Carbon monoxide dehydrogenase from bacteria, the target here, belongs to a family of enzymes that oxidize carbon monoxide to carbon dioxide. The binder is a 73-residue minibinder. Everything below, structures and outcomes alike, is the output of a structure prediction model and has not been tested in the laboratory.

Target: MFSFILTFQREGTQVELSGSYIIDAPKHLVWEALVDPTVLETCIPGCEAVERVATDRYVGRIRGKVGPIKASFDGDLILTNLNPPDAYTMNVQGHGGLAGLAKAQADVAIEAIDEHTTRLTYTAKTELEGLLAKLAAKLVTGTAVKYVDRFFGCFSEQVISRRQAAEISS

Starting binder: NPSSLSSSSWAAIRKLYELMREYLSELIEDYKRNGNPKYDDAVELRKILDEAMKKGNVRVIRQSLFILFFIHP

The target site is largely nonpolar. One side is strand and loop, with Val66, Gly67, Pro68, Ile69 and Phe73; the other is helical, with Leu135, Lys138, Leu139, Val140 and Tyr147. Leu98, Leu101, Leu128, Leu131 and Leu132 lie among them, and Glu127 and Glu129 add negative charge. The binder presents three helices, and its third supplies most of the contacts. Each variant below is compared with the baseline, the best design so far.

## Variant 1: positions 16, 19 and 38

The substitutions are p.Leu16Met and p.Leu19Phe in helix 1 and p.Lys38Gly in helix 2. The variant is a poorer predicted binder, so the baseline stays. Binder Phe19 keeps Leu19's contact with target Ile69 and adds Pro68, but binder Tyr23 loses Pro68 and Arg59 loses its salt bridge with target Glu129. The larger ring may simply take over Tyr23's place on Pro68, a swap with no net gain.

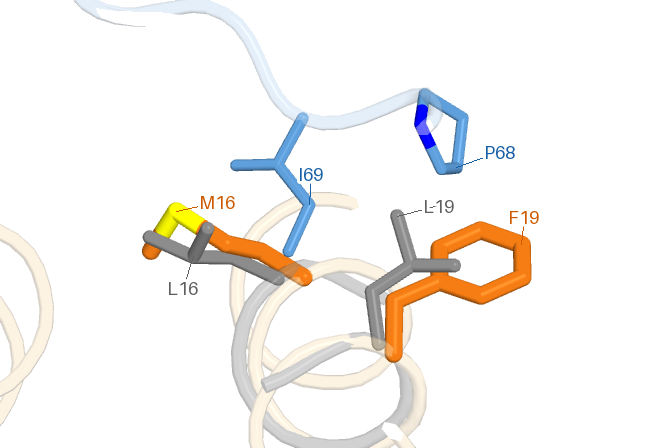
Binder p.Leu19Phe and p.Leu16Met near target Pro68 and Ile69, with the old side chain gray, the new one orange and the target blue. Throughout, dashed lines are the polar contacts of just the one model drawn; some don't hold up in repeat predictions, and the text doesn't count them.

## Variant 2: positions 41, 62 and 64

This variant carries p.Asp41Met in helix 2, with p.Arg62Thr and p.Ser64Tyr in helix 3. It is a far poorer predicted binder, and the model settles on no reliable interface, so the new contacts cannot be read. In the baseline, binder Asp41 pairs with target Lys138, and Arg62 hydrogen-bonds to the backbone of Gly97. Methionine carries no charge to answer Lys138, which may contribute, though the three changes cannot be separated.

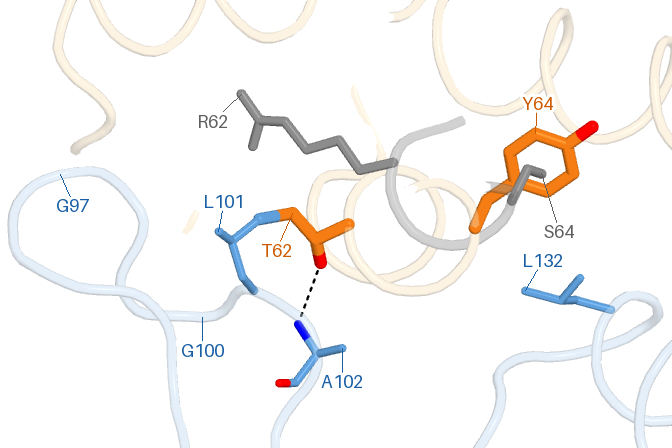
Binder p.Arg62Thr and p.Ser64Tyr near target Gly97, Gly100, Leu101, Ala102 and Leu132.

## Variant 3: positions 67 and 68

Two neighbors in helix 3 change: p.Ile67Pro and p.Leu68Ile. The result is an equivalent predicted binder, and the baseline is kept. Binder Ile67 rests on target Leu132; Pro67 makes only light contact there and with Leu135 and Leu139. Nearby, Phe66 gains target Ala136 and Val140, while Leu19 loses Ile69 and Glu44 loses Leu135. These gains and losses may roughly cancel.

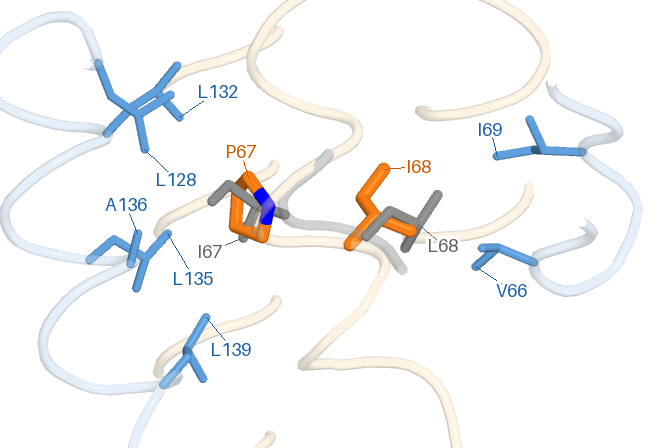
Binder p.Ile67Pro and p.Leu68Ile near target residues including Val66, Leu132, Leu135 and Leu139.

## Variant 4: positions 48, 63 and 65

Here p.Ile48Gln in helix 2 joins p.Gln63Lys and p.Leu65Ile in helix 3. The variant is a far poorer predicted binder, again without a dependable pose. Baseline Ile48 sits against target Leu131, Leu132 and Leu135, and Gln63 hydrogen-bonds to the backbone of Glu129. Polar glutamine probably suits that leucine cluster less well than isoleucine, but no single change can be blamed.

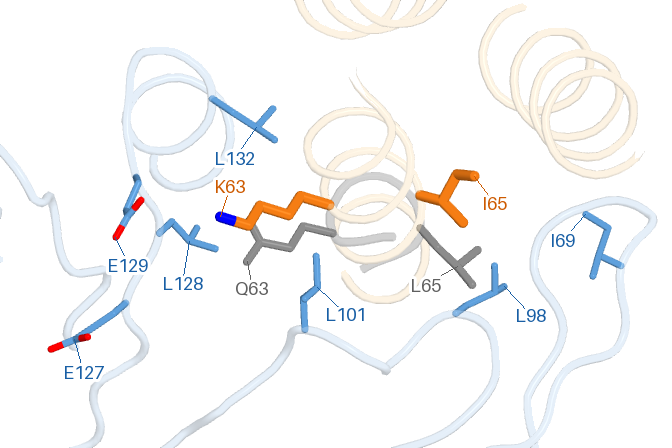
Binder p.Gln63Lys and p.Leu65Ile near target residues including Ile69, Leu101, Leu128 and Glu129.

## Variant 5: positions 48, 63 and 70

The substitutions are p.Ile48Asp in helix 2 and p.Gln63Met and p.Phe70Tyr in helix 3. Together they make a poorer predicted binder. Binder Asp48 retains only Leu132 of its three target leucines. Met63 reaches Leu101 and Leu132 but gives up the hydrogen bond to Glu129's backbone, while Tyr70 keeps Thr143 and Tyr147. A charged side chain among leucines is a likely weakness.

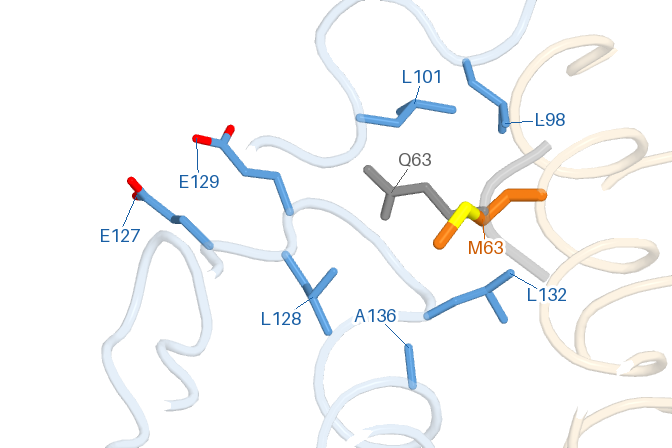
Binder p.Gln63Met near target residues including Leu101, Leu128, Glu129 and Leu132.

## Variant 6: positions 16, 42 and 67

This set combines p.Leu16Met in helix 1, p.Ala42Leu in helix 2 and p.Ile67Val in helix 3. It is a better predicted binder, and all three substitutions enter the baseline. Binder Ala42 touches nothing steadily, whereas Leu42 lies against target Leu139. Val67 contacts its surroundings only lightly, and Met16 changes little. Lys38 and Gln63 gain hydrogen bonds to the backbones of target Lys138 and Glu127. The added nonpolar contact at Leu139 may help, but the trio is not separated.

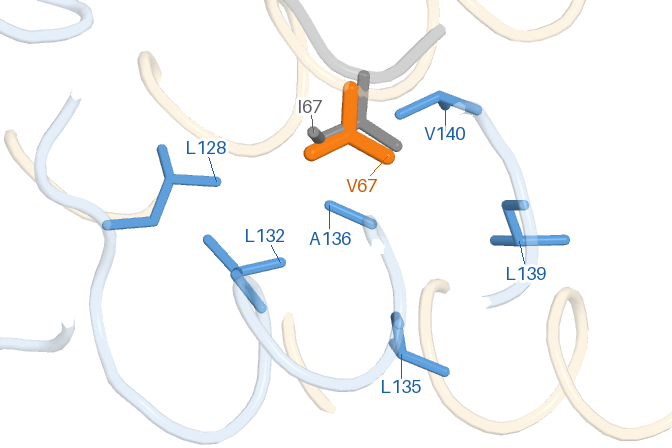
Binder p.Ile67Val near target residues including Leu128, Leu132, Ala136 and Val140.

## Variant 7: positions 19, 38 and 47

Added to the new baseline are p.Leu19Phe in helix 1 and p.Lys38Gly and p.Lys47Asp in helix 2. This is a poorer predicted binder, and its pose shifts. Binder Phe19 spans target Pro68 and Ile69, but Tyr23 loses Gly67 and Pro68, and Ile48 loses Leu131. Gly38 has no side chain with which to keep Lys38's hydrogen bond to Lys138's backbone. Position 47 has no steady contact before or after.

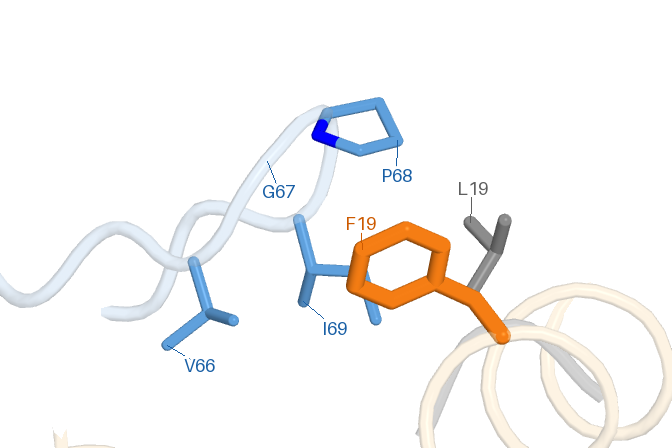
Binder p.Leu19Phe near target Val66, Gly67, Pro68 and Ile69.

## Variant 8: positions 5, 65 and 70

The substitutions are p.Leu5Ser in the leading loop and p.Leu65Phe and p.Phe70Leu in helix 3. The variant is a poorer predicted binder. Binder Phe65 spreads from target Val66 onto Ile69, Ala71, Phe73 and Ala99. Leu70, smaller than phenylalanine, keeps Val140 but loses Ala144, Tyr147 and the backbone hydrogen bond to Thr143. The contacts do not show which change matters most.

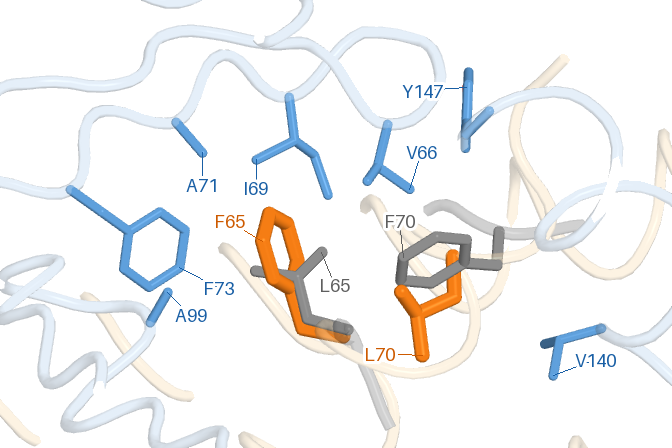
Binder p.Leu65Phe and p.Phe70Leu near target residues including Val66, Phe73, Val140 and Tyr147.

## Variant 9: positions 1 and 19

Here p.Asn1Pro in the leading loop accompanies p.Leu19Phe in helix 1. They give a poorer predicted binder in a shifted pose. Residue 1 makes no steady contact in either design. Binder Phe19 again adds target Pro68 to Ile69, while Tyr23 loses Pro68 and Ile48 loses Leu131. As before, the ring's gain may be offset by what its neighbors give up.

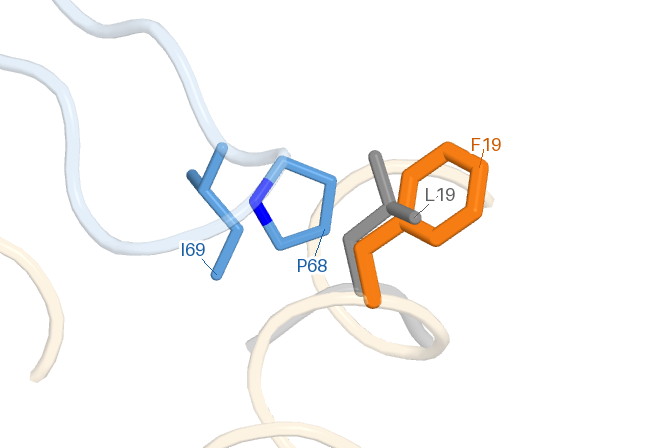
Binder p.Leu19Phe near target Pro68 and Ile69.

## Variant 10: positions 48, 62 and 68

This variant has p.Ile48Pro in helix 2, with p.Arg62Tyr and p.Leu68Phe in helix 3. It is a far poorer predicted binder. Binder Tyr62 trades target Gly100 and Leu101 for Phe73 and Leu98, and Phe68 presses more firmly on Val66. Pro48 keeps Leu132 but not Leu131, and Asp41 loses Leu135. Proline tends to disrupt helices, a plausible cost at position 48, though not an isolated one.

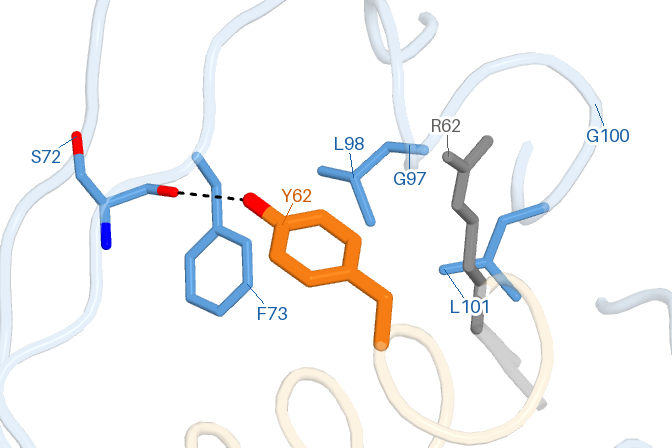
Binder p.Arg62Tyr near target residues including Phe73, Leu98, Gly100 and Leu101.

## Variant 11: positions 26 and 65

The substitutions are p.Glu26Asp in helix 1 and p.Leu65Phe in helix 3. The outcome is a comparable predicted binder, and the baseline stands. Residue 26 has no steady contact. Binder Phe65 makes the same broad contacts as in variant 8, on target Val66, Ile69, Ala71, Phe73 and Ala99, but Gln63 loses its hydrogen bond to Glu127's backbone. Extra aromatic surface may only balance that polar loss.

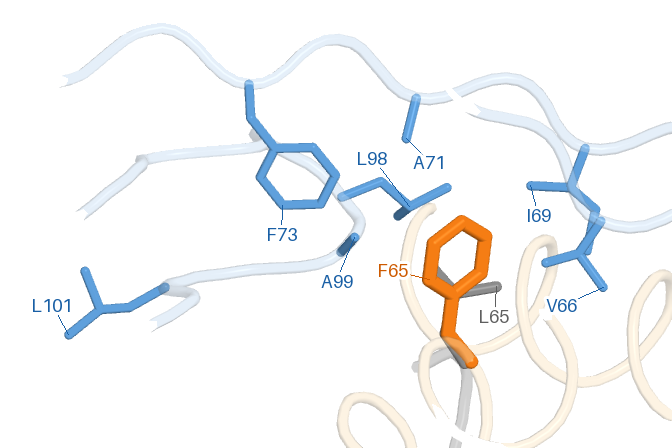
Binder p.Leu65Phe near target residues including Val66, Ile69, Phe73 and Ala99.

## Variant 12: positions 23, 63 and 70

Three contact residues change: p.Tyr23Asp in helix 1, with p.Gln63Lys and p.Phe70Ser in helix 3. The variant is a far poorer predicted binder with no trustworthy pose. Baseline Tyr23 covers target Val66, Gly67 and Pro68; Phe70 covers Val140, Ala144 and Tyr147. Aspartate and serine offer much less nonpolar surface for those patches, the likeliest explanation for the set as a whole.

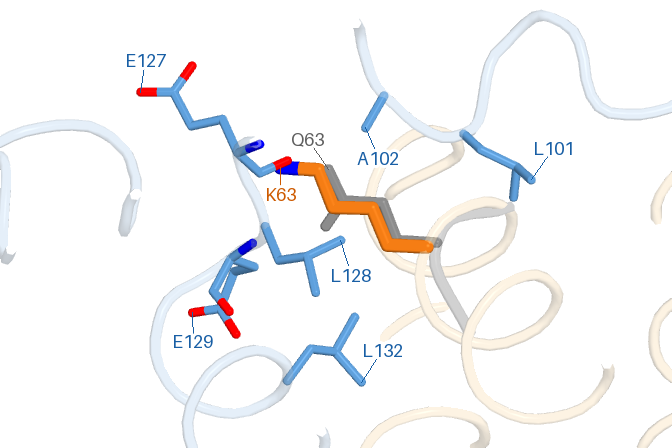
Binder p.Gln63Lys near target residues including Leu101, Glu127, Leu128 and Glu129.

## Variant 13: positions 19 and 55

This pair is p.Leu19Phe in helix 1 and p.Lys55Asn in helix 2. It is a poorer predicted binder, with another shifted pose. Binder Phe19 now touches target Val66, Gly67, Pro68 and Ile69, yet Tyr23 loses Gly67 and Pro68, and Ile48 loses Leu131. Residue 55 has no steady contact. Once more, the bulky ring may displace contacts as well as add them.

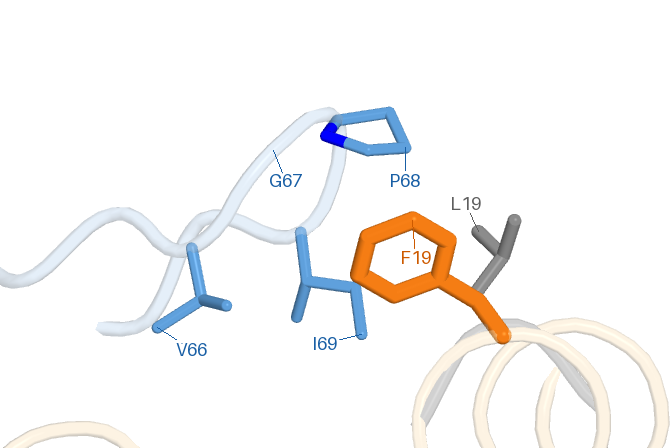
Binder p.Leu19Phe near target Val66, Gly67, Pro68 and Ile69.

## Variant 14: positions 44, 48 and 59

The substitutions are p.Glu44Trp and p.Ile48Leu in helix 2 and p.Arg59Glu in helix 3. They yield a poorer predicted binder. Binder Trp44 stays on target Leu135, and Leu48 keeps Leu132 but not Leu131. Arg59's salt bridge with Glu127 disappears, and Glu59 rests on Gly97. Placing a negative charge near the target's own glutamates is the probable drawback.

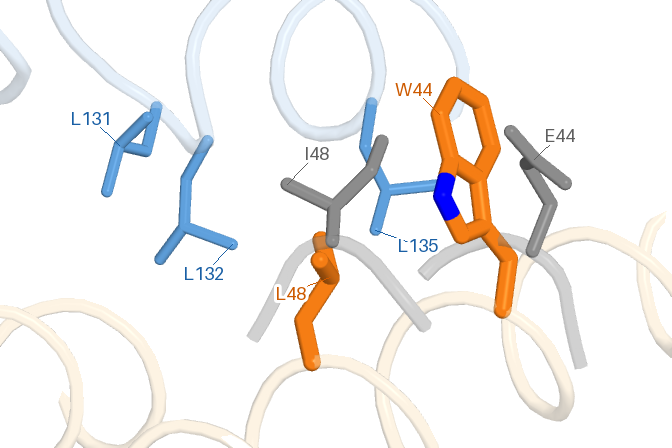
Binder p.Ile48Leu and p.Glu44Trp near target Leu131, Leu132 and Leu135.

## Variant 15: positions 45, 63 and 66

This set is p.Leu45Glu in helix 2 with p.Gln63Asp and p.Phe66Tyr in helix 3. It is a far poorer predicted binder, and no pose can be relied on. Baseline Leu45 covers target Leu135, Gln63 hydrogen-bonds to the backbones of Glu127 and Glu129, and Phe66 meets Leu101, Thr126 and Leu128. Two new acids, one beside a leucine and one near glutamates, fit this surface badly on charge grounds.

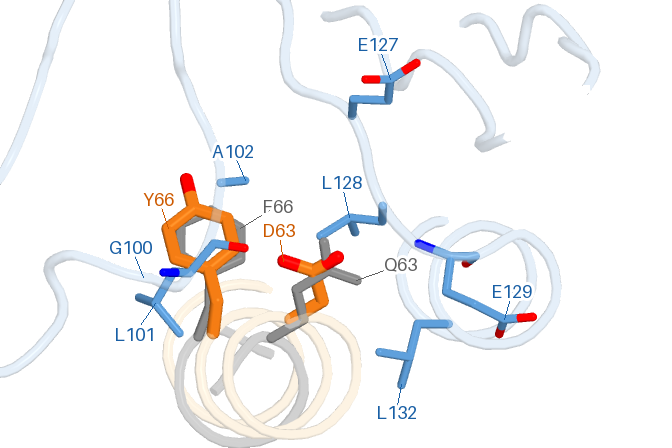
Binder p.Gln63Asp and p.Phe66Tyr near target residues including Leu101, Glu127, Leu128 and Glu129.

## Variant 16: positions 19, 38 and 70

Here p.Leu19Phe in helix 1 and p.Lys38Gly in helix 2 are combined with p.Phe70Leu in helix 3. The variant is a better predicted binder, and all three substitutions join the baseline. The pose shifts, and the familiar losses at binder Tyr23 and Ile48 recur. This time, however, Gln63 packs against target Leu131 and hydrogen-bonds to its backbone, and Arg59 also reaches Leu131. These new contacts may compensate, but the combination does not show which substitution is responsible.

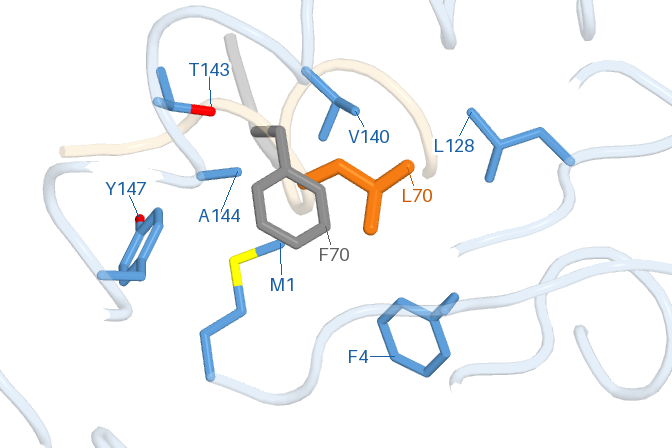
Binder p.Phe70Leu near target residues including Val140, Thr143, Ala144 and Tyr147.

## Variant 17: positions 28 and 62

The last pair is p.Ile28Val in helix 1 and p.Arg62Gln in helix 3. It is a better predicted binder, and both substitutions are carried forward. Residue 28 has no steady contact before or after. Arg62 has none in this baseline either, whereas Gln62 settles on target Leu98, and neighboring Phe66 gains Ala99. An uncharged side chain may sit more easily beside leucine than a charged one.

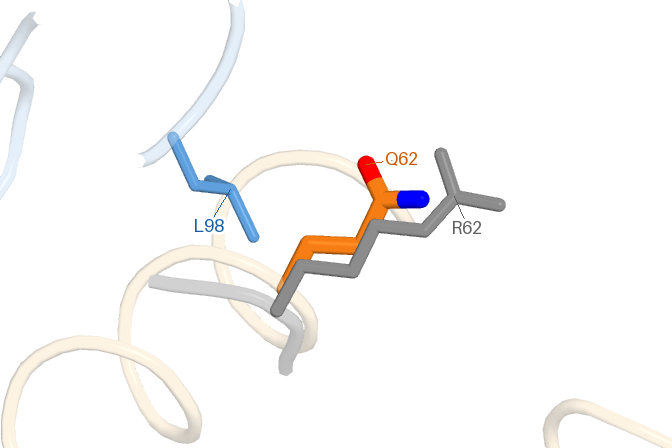
Binder p.Arg62Gln near target Leu98.

## The final design

Variant 17 is the overall best, and a far better predicted binder than the start. It carries eight substitutions: p.Leu16Met, p.Leu19Phe, p.Ile28Val, p.Lys38Gly, p.Ala42Leu, p.Arg62Gln, p.Ile67Val and p.Phe70Leu.

Final binder: NPSSLSSSSWAAIRKMYEFMREYLSELVEDYKRNGNPGYDDLVELRKILDEAMKKGNVRVIQQSLFVLFLIHP

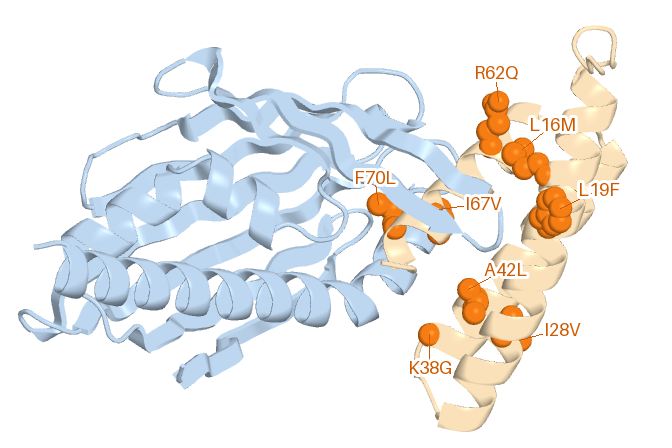
The whole final complex, with the target pale blue, the binder pale orange and the side chains that differ from the start shown as orange spheres.

## What this target wants

The predictions favor a nonpolar third helix. Binder Leu65, Phe66 and Phe69 cover the target's Val66, Ile69, Phe73 and Leu98 to Ala102 region, while Val67, Leu70 and Ile71 face its helical side. Phenylalanine at 65 brings more contacts but no predicted gain. Leucine at 70 appears in both a poorer and a better combination, so its value depends on its partners.

In helix 2, Leu42, Leu45 and Ile48 suit the leucines at target 132, 135 and 139. Every replacement tried at 48 belongs to a poorer set, including leucine, so isoleucine is the safer choice. Asp41 is worth keeping near target Lys138, though its one replacement was never tested alone.

Polar side chains need the right place. Gln63 reaches target backbone, and lysine, methionine and aspartate there all occur in poorer sets. Gln62 suits Leu98, while Arg59 fits the neighborhood of Glu127 and Glu129 better than an acid appears to. In helix 1, Tyr23 should stay aromatic beside Val66. Phe19 is conditional: it appears in four poorer variants and one better one.

Above all, the predictions advise against acids among the leucines or near the target's glutamates, and against judging a substitution by its own new contacts while ignoring what its neighbors lose.